User: The target is adenosylcobinamide kinase from Eubacteriales.

Target sequence: MELYIGGFAQGKLEYVKRRYNENQKTEKLFVKVIDCADSHYKKMLLETECDVLILNHLHLWVRDLLDEGMEEEKIQTTILSWIKSNPDVIVICDELGNGIVPIKKQERIWREQTGRLMIELAKQAERVERILCGLGQRLK

Starting minibinder sequence: SPEVMALTKQLFDTREQMKVQPKILEAEKTKPSAAEMSRLLKKFFKTYFLLLMAGGELTPSIKEAIEDADEYAAILKKVEAEIKANQ

The predicted pose of the binder on its target:
Amino acid sequence: MELYIGGFAQGKLEYVKRRYNENQKTEKLFVKVIDCADSHYKKMLLETECDVLILNHLHLWVRDLLDEGMEEEKIQTTILSWIKSNPDVIVICDELGNGIVPIKKQERIWREQTGRLMIELAKQAERVERILCGLGQRLK
Amino acid sequence: SPEVMALTKQLFDTREQMKVQPKILEAEKTKPSAAEMSRLLKKFFKTYFLLLMAGGELTPSIKEAIEDADEYAAILKKVEAEIKANQ
């Protein structure tokens, strides 16, 4: 499992796609992107057959589960169980709330839950990179 | 619900199939034994994911099964590294 993090609009998905395309010179890999910004992404979570699996916008899956009223501990275990069922997945997640603490309780919970999940994923990941302005910095 | 009951049974059945795998894997240290354990672990965690999405509760017995599966995953990762280092 690999983890790619960074702020909004830092080019994280394009960076990940380039890394896997640049490493394949003779055969084209079937890359599947499950984008949590897509209204149909939950169906795609059950259809994971591919050469390279990318889970994009993980922070939006956290938001959706919070909005559905799922208990915070269950949100963590639900997402982690799916990742453990796809141990080679490449996870892309936004860093939330750098600098300004939000006034709304729901937004603070969302930022906290996303951050807790990223800490746990970083422990499990074989590779962690932070993307800034389309450039990768290896953290692990 | 019937779905939760079926997924719970499948979860425990898969854990039972995995019980013998760590000993086999550590004794053999082969790609086929690692692949079989990997297959069962992926099945276990997919079943657990489906159980949670179906509204299943985290009972003490399910929590114990998860802890066992996490331990088996750690053993697999260690043995996979040993297989790679010896080739």

Model: All structures and binding effects discussed here are predicted by computation, with none measured in a laboratory.

User: The first design makes the binder substitutions F45→A + K46→V in helix 2. F45 rests against target K84 and S85, while K46 only grazes target L46 and S85. What happens?

Model: The pair is predicted to weaken binding greatly, and the binder cannot be placed reliably on the target. Alanine removes the ring that covers target K84 and S85, and valine is less suited to a helix than lysine, so either could contribute. The starting design remains the incumbent, meaning the best so far.

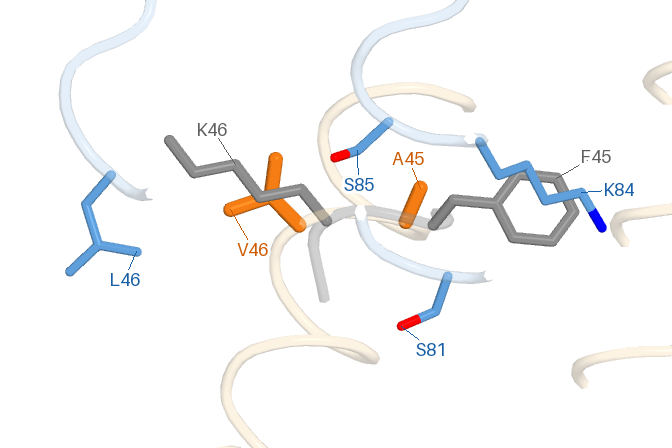
Binder F45→A + K46→V near target L46, S81, K84 and S85, with old side chains gray, new ones orange and target residues blue. These views use one predicted model apiece and draw its polar contacts as dashes; the text counts only contacts that most of the models share.

User: Binder F49, also in helix 2, nestles among target W61, T78, S81 and W82. What does F49→Y do?

Model: Predicted affinity is essentially unchanged. Tyrosine meets the same target residues, which suggests that its ring does the same job and that the added hydroxyl is accommodated in this design. The incumbent keeps F49.

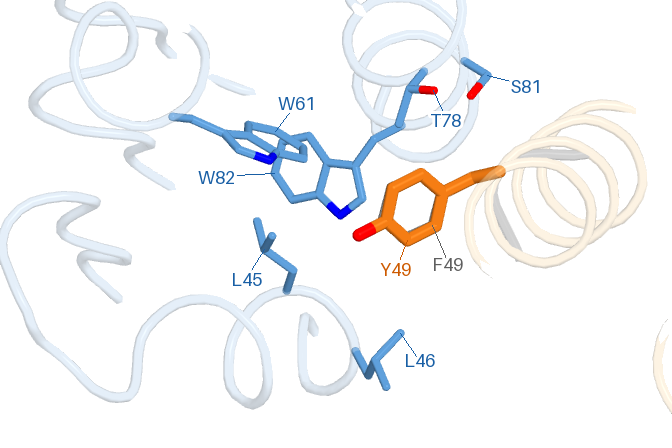
Binder F49→Y with target L45, L46, W61, T78, S81 and W82.

User: How about K42→Q + K46→L? Binder K42, in helix 2, lies against target P87, and K46 has its faint contact with target L46 and S85.

Model: This design is computed to be strongly unfavorable, with no dependable bound arrangement. Removing both positive charges might disturb the binder's own helices or its approach to the target, but the contacts do not explain so large an effect. Neither substitution is kept.

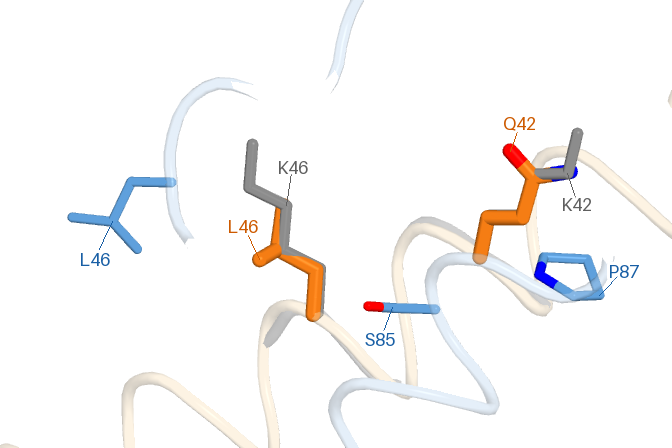
Binder K42→Q + K46→L laid onto the incumbent's pose, beside target L46, S85 and P87.

User: Binder Y48 leans on target S81 from helix 2. What comes of Y48→R?

Model: Binding is predicted to stay about level. Arginine touches target T77 and S81 and hydrogen-bonds to the latter. Elsewhere, binder L58 gains contact with target E73 and T77, and binder K63 forms a salt bridge with target E73. However, the arginine sits near the positive charge of target K84, and repulsion may offset those gains. The incumbent stands.

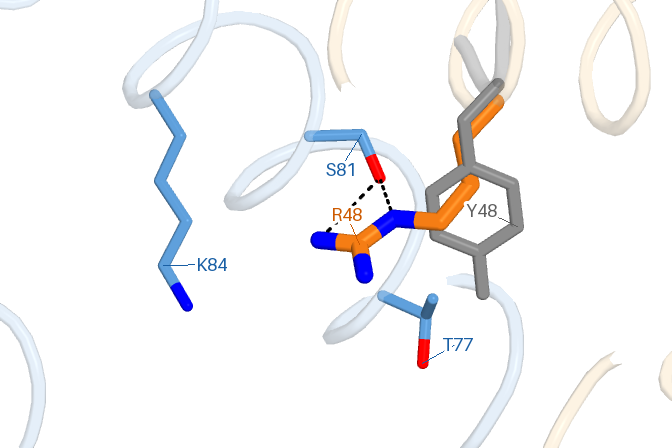
Binder Y48→R with target T77, S81 and K84.

User: Consider K42→G + G55→D. Binder K42 contacts target P87, and G55, in the loop after helix 2, just brushes target K74.

Model: The computed effect is roughly neutral. D55 makes a salt bridge with target K74, while G42 only skims target K84 and S85. Binder M53 loses its contact with target T78, and binder G56 loses its backbone hydrogen bond to target K74. The new charge pair may simply compensate for what is lost, and the design is not adopted.

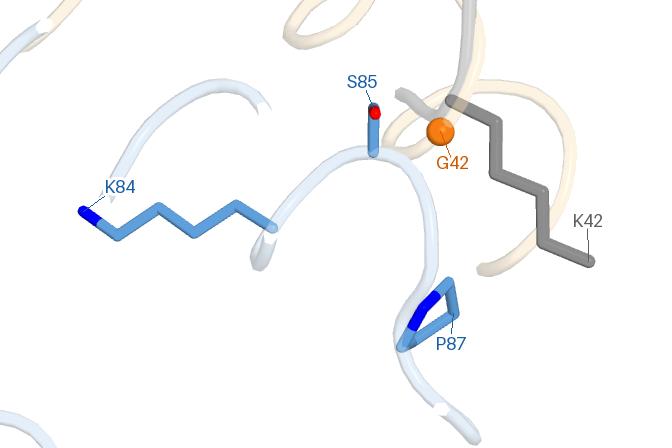
Binder K42→G with target K84, S85 and P87.

User: What about S61→A in binder helix 3, where the serine has no lasting contact with the target?

Model: Predicted affinity hardly moves. Alanine does not engage the target either, so this exchange of small side chains probably leaves the interface alone. S61 stays.

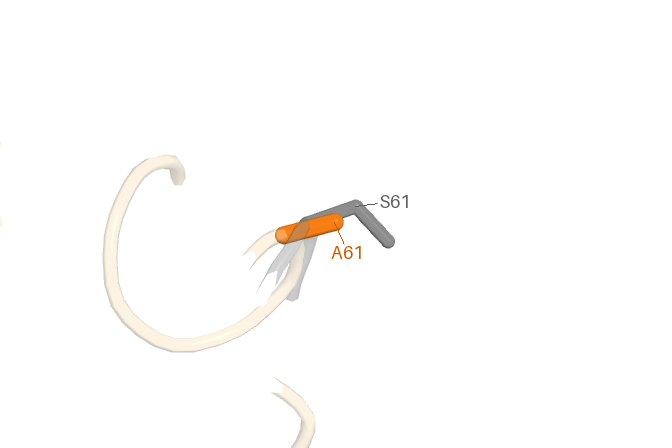
Binder S61→A, with no target residue near enough to draw.

User: Next is R15→Q + A73→R, in binder helices 1 and 3 respectively. Neither original residue touches the target consistently. How does it fare?

Model: The pair is predicted to strengthen binding greatly, and this design becomes the incumbent. Binder R73 hydrogen-bonds to the backbone of target K84 and lies against target P87, while Q15 still makes no stable contact. A longer side chain at position 73 plausibly reaches surface that alanine cannot. Still, the substitutions arrive together, so an indirect contribution from Q15 is possible. Both carry forward.

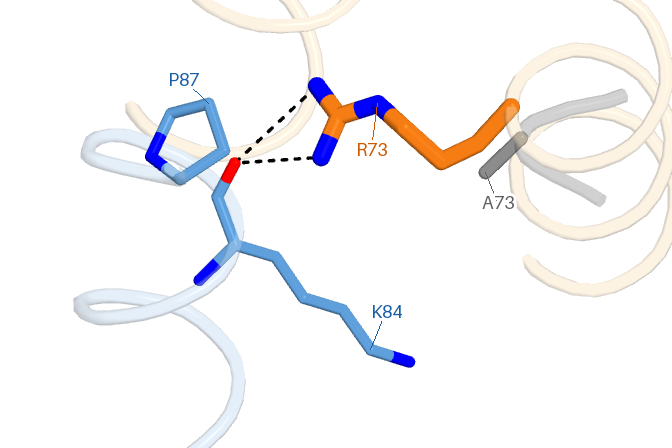
Binder A73→R with target K84 and P87.

User: On this new incumbent, what does F49→Y do? Binder F49 still sits among target W61, T78, S81 and W82.

Model: Predicted affinity falls sharply, and no trustworthy complex emerges. The same substitution is neutral in the starting design, so tolerance appears to depend on the rest of the binder. Perhaps the incumbent sits in a way that leaves less room for a hydroxyl, though the contacts do not establish this. F49 is retained.

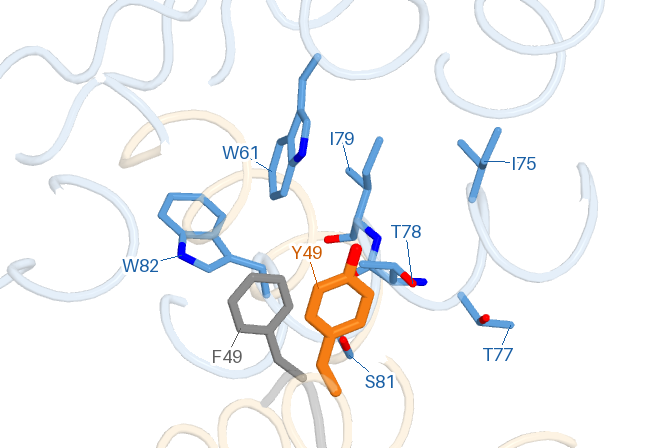
Binder F49→Y superimposed on the incumbent's pose, with target W61, I75, T77, T78, I79, S81 and W82.

User: Binder R73 hydrogen-bonds to the backbone of target K84 and touches target P87. What follows from R73→M?

Model: Little change in binding is expected. Methionine settles against target K84, and binder F45 gains contact with target S81. This suggests that arginine's charge and hydrogen bond are dispensable if another long side chain reaches the same patch. The incumbent keeps R73.

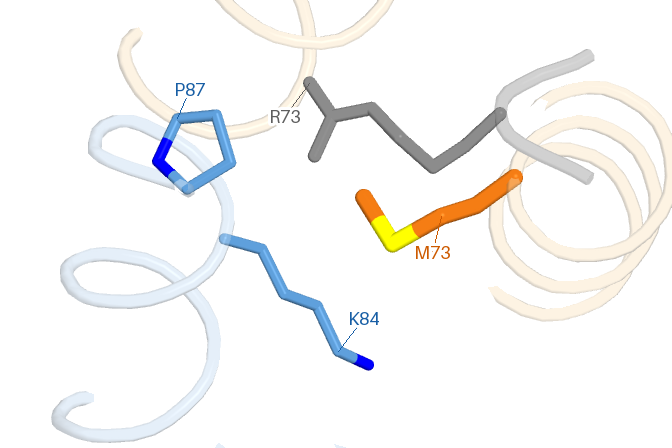
Binder R73→M with target K84 and P87.

User: And Y48→E + F49→D? Binder Y48 contacts target S81, while F49 contacts target W61, T78, S81 and W82.

Model: The combination is computed to be highly unfavorable, leaving the binder's position uncertain. Both aromatic rings give way to acids, and burying a carboxylate beside the target's tryptophans would probably be costly because it must shed water. The share of each substitution is unknown, and both are dropped.

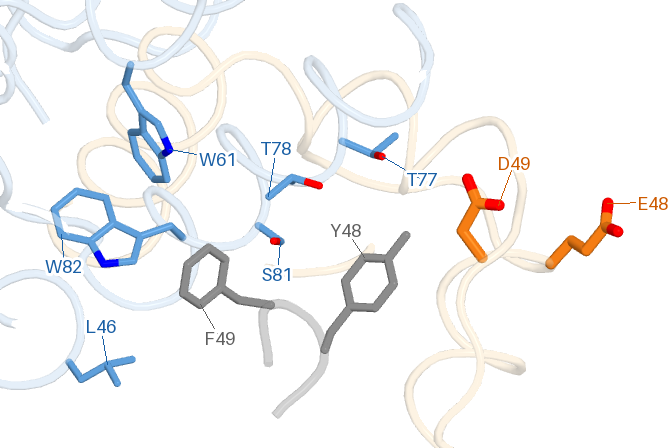
Binder Y48→E + F49→D laid onto the incumbent's pose, with target L46, W61, T77, T78, S81 and W82.

User: Take F45→T + L52→F. Binder F45 covers target K84 and S85. L52, farther along helix 2, fits against target K74, T77 and T78 and has a backbone hydrogen bond to that lysine.

Model: This design is predicted to weaken binding severely, and it yields no convincing docked structure. Threonine offers less nonpolar surface at position 45, while phenylalanine may be too bulky for the space leucine fills. Either could account for the result, and the incumbent is unchanged.

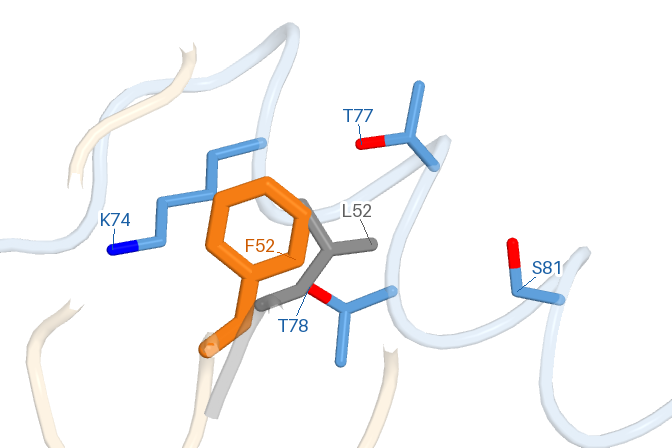
Binder L52→F with target K74, T77, T78 and S81.

User: What of K46→Y + F49→L? Binder K46 lightly touches target L46 and S85, and F49 occupies the patch around target W61 and W82.

Model: Predicted affinity drops steeply, with no reliable placement from which to read new contacts. Leucine is hydrophobic but may not replace a broad, flat ring against the tryptophans. The bulky tyrosine at position 46 could also interfere. Neither is carried forward.

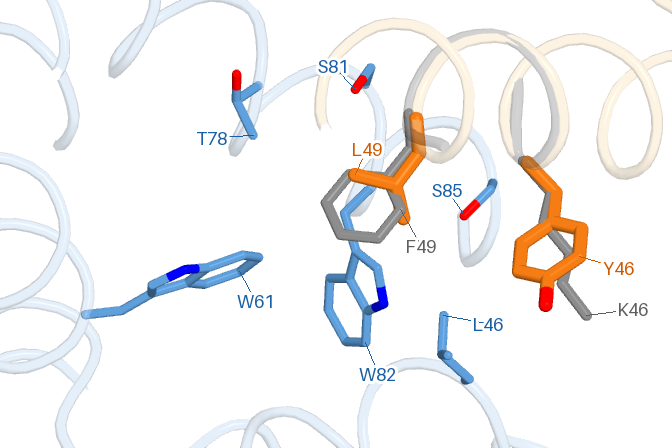
Binder K46→Y + F49→L overlaid on the incumbent's pose, with target L46, W61, T78, S81, W82 and S85.

User: How does K42→R + F49→I compare with the incumbent, where K42 meets target P87 and F49 meets target W61, T78, S81 and W82?

Model: It is computed to be very unfavorable, and the bound geometry is unresolved. Arginine preserves the charge at position 42, whereas isoleucine changes the shape at position 49 considerably. That makes the lost ring the likelier cause, although this design does not isolate it. The incumbent holds.

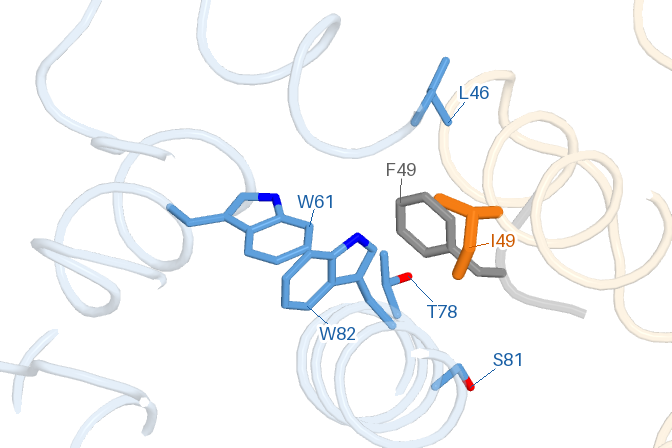
Binder F49→I with target L46, W61, T78, S81 and W82.

User: Binder L50, in helix 2, only just reaches target L46. What is the effect of L50→F?

Model: It is predicted to weaken binding. The phenylalanine does make fuller contact with target L46, and binder K46 now rests on target S85, so the contacts do not explain the decline. The larger ring might introduce strain that outweighs the added packing. L50 remains.

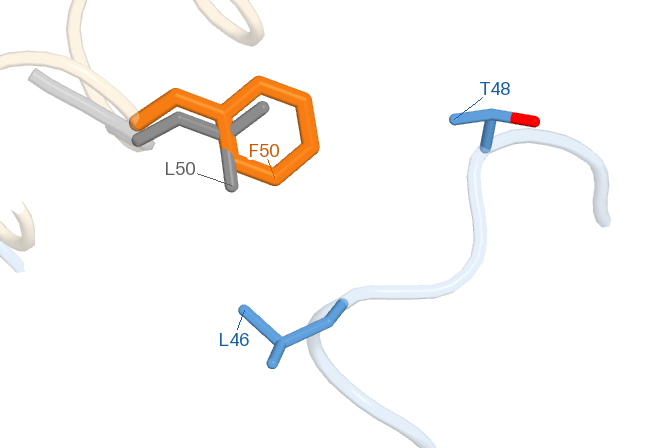
Binder L50→F with target L46 and T48.

User: What about F45→D + L52→E? Binder F45 lies on target K84 and S85, and L52 lies on target K74, T77 and T78.

Model: Computed affinity falls a long way, and no well-defined complex is found. Although each acid could in principle pair with a target lysine, lysine also has a long hydrocarbon stem, and the original residues may depend on nonpolar packing along it. The two effects cannot be separated, and the design is set aside.

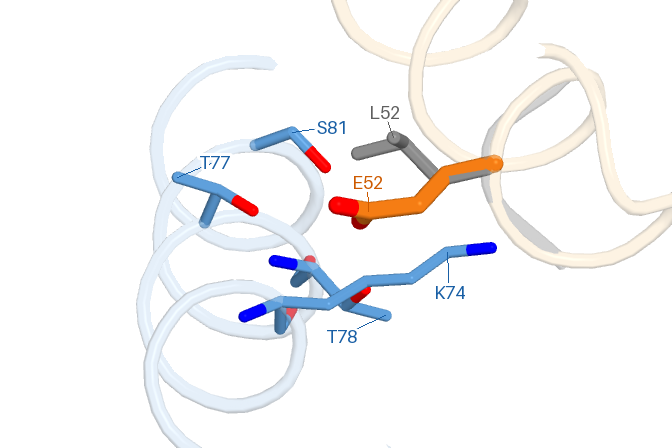
Binder L52→E laid onto the incumbent's pose, with target K74, T77, T78 and S81.

User: Suppose the only substitution is F45→H, changing the binder ring that rests on target K84 and S85.

Model: That is predicted to weaken binding markedly. Histidine still touches both residues, but binder L52 loses its backbone hydrogen bond to target K74, and binder M53 loses contact with target T78. The smaller, more polar ring may seat helix 2 less well, with effects farther along it. This single substitution points to F45 mattering in its own right, and the incumbent keeps it.

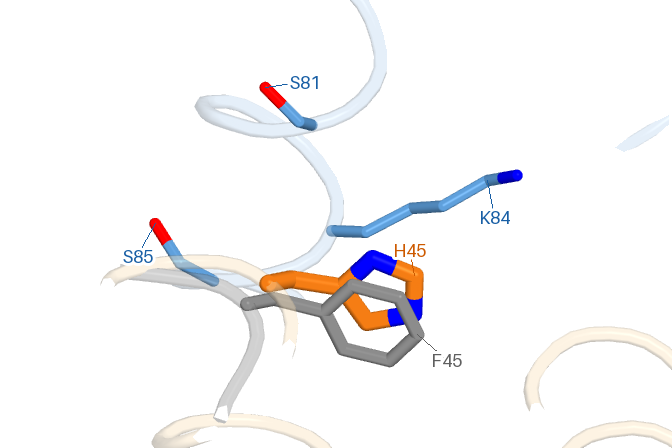
Binder F45→H with target S81, K84 and S85.

User: Binder Y48 sits against target S81. How does Y48→L turn out?

Model: Predicted affinity rises, and this design becomes the incumbent. Leucine keeps the contact with target S81. Binder F45 now touches that serine too, while binder F49 gains a backbone hydrogen bond to it and reaches target L45. Binder L52 loses its backbone hydrogen bond to target K74. A compact, helix-friendly leucine may let its neighbors settle more snugly than either tyrosine or arginine allows.

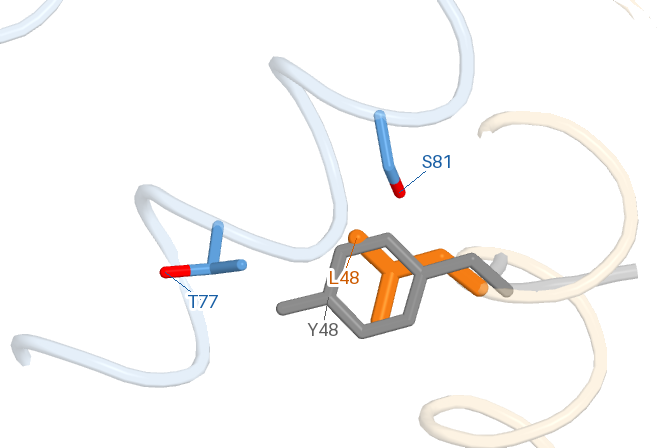
Binder Y48→L with target T77 and S81.

User: What happens with K42→W + M53→R? In binder helix 2, K42 contacts target P87 and M53 contacts target T78.

Model: The pair is computed to be strongly unfavorable, with no credible binding position. Tryptophan may crowd the region around target P87, and arginine brings a charge to a spot served by nonpolar methionine. Neither can be singled out, and the incumbent stays.

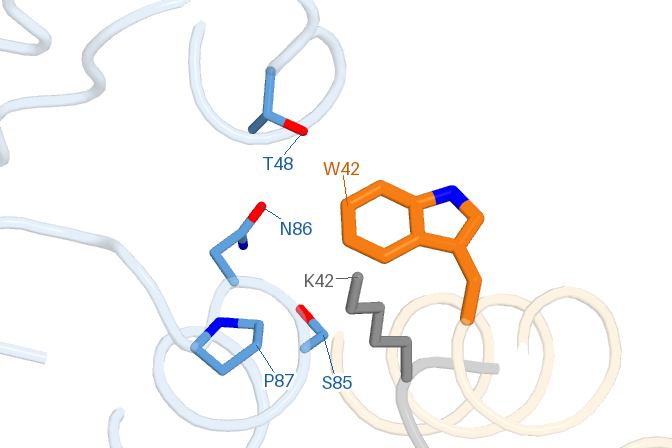
Binder K42→W superimposed on the incumbent's pose, with target T48, S85, N86 and P87.

User: Which design is best overall?

Model: It is the one carrying R15→Q + Y48→L + A73→R. It is predicted to bind far more strongly than the start, and its interface is modelled with confidence.

Final sequence: SPEVMALTKQLFDTQEQMKVQPKILEAEKTKPSAAEMSRLLKKFFKTLFLLLMAGGELTPSIKEAIEDADEYRAILKKVEAEIKANQ

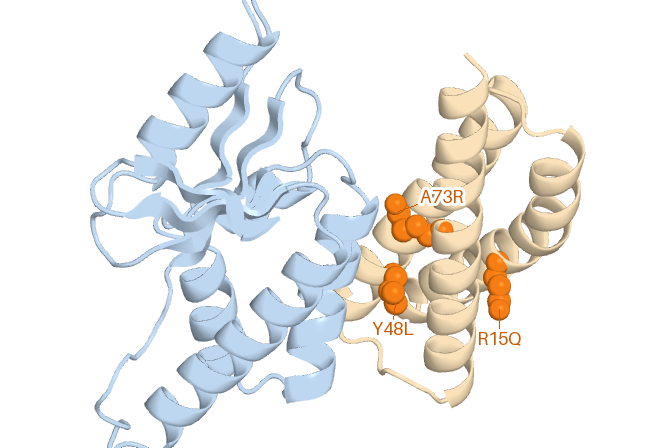
The whole final complex, with the target pale blue, the binder pale orange and side chains that differ from the start as orange spheres.

User: What does this target want from a binder?

Model: The predictions favor a largely nonpolar face on binder helix 2, laid along the target helix that bears K74 through S85. They favor phenylalanine at binder position 49, against target L45, W61, T78, S81 and W82, and at position 45, against target S81, K84 and S85. Leucine is preferred over tyrosine or arginine at position 48. Binder L52 and M53 extend this face around target T78, and binder K42 meets target P87, though these three are never changed alone.

Around that core, binder G56 makes a backbone hydrogen bond to target K74, and binder L58 covers target E73, K74 and T77. Binder K63 and D70 supply opposite charges for target E73 and K84 respectively. At binder position 73, a long side chain reaching target K84 appears useful, with arginine and methionine about equal.

The predictions argue against histidine at binder position 45 and phenylalanine at 50, and tyrosine at 49 is neutral at best. Every design that removes the ring at 45 or 49 has much lower predicted affinity, including those that put acids on this face, although each also carries a second substitution. Overall they favor keeping both phenylalanines and adjusting the fit around them, without assuming that an added contact will help.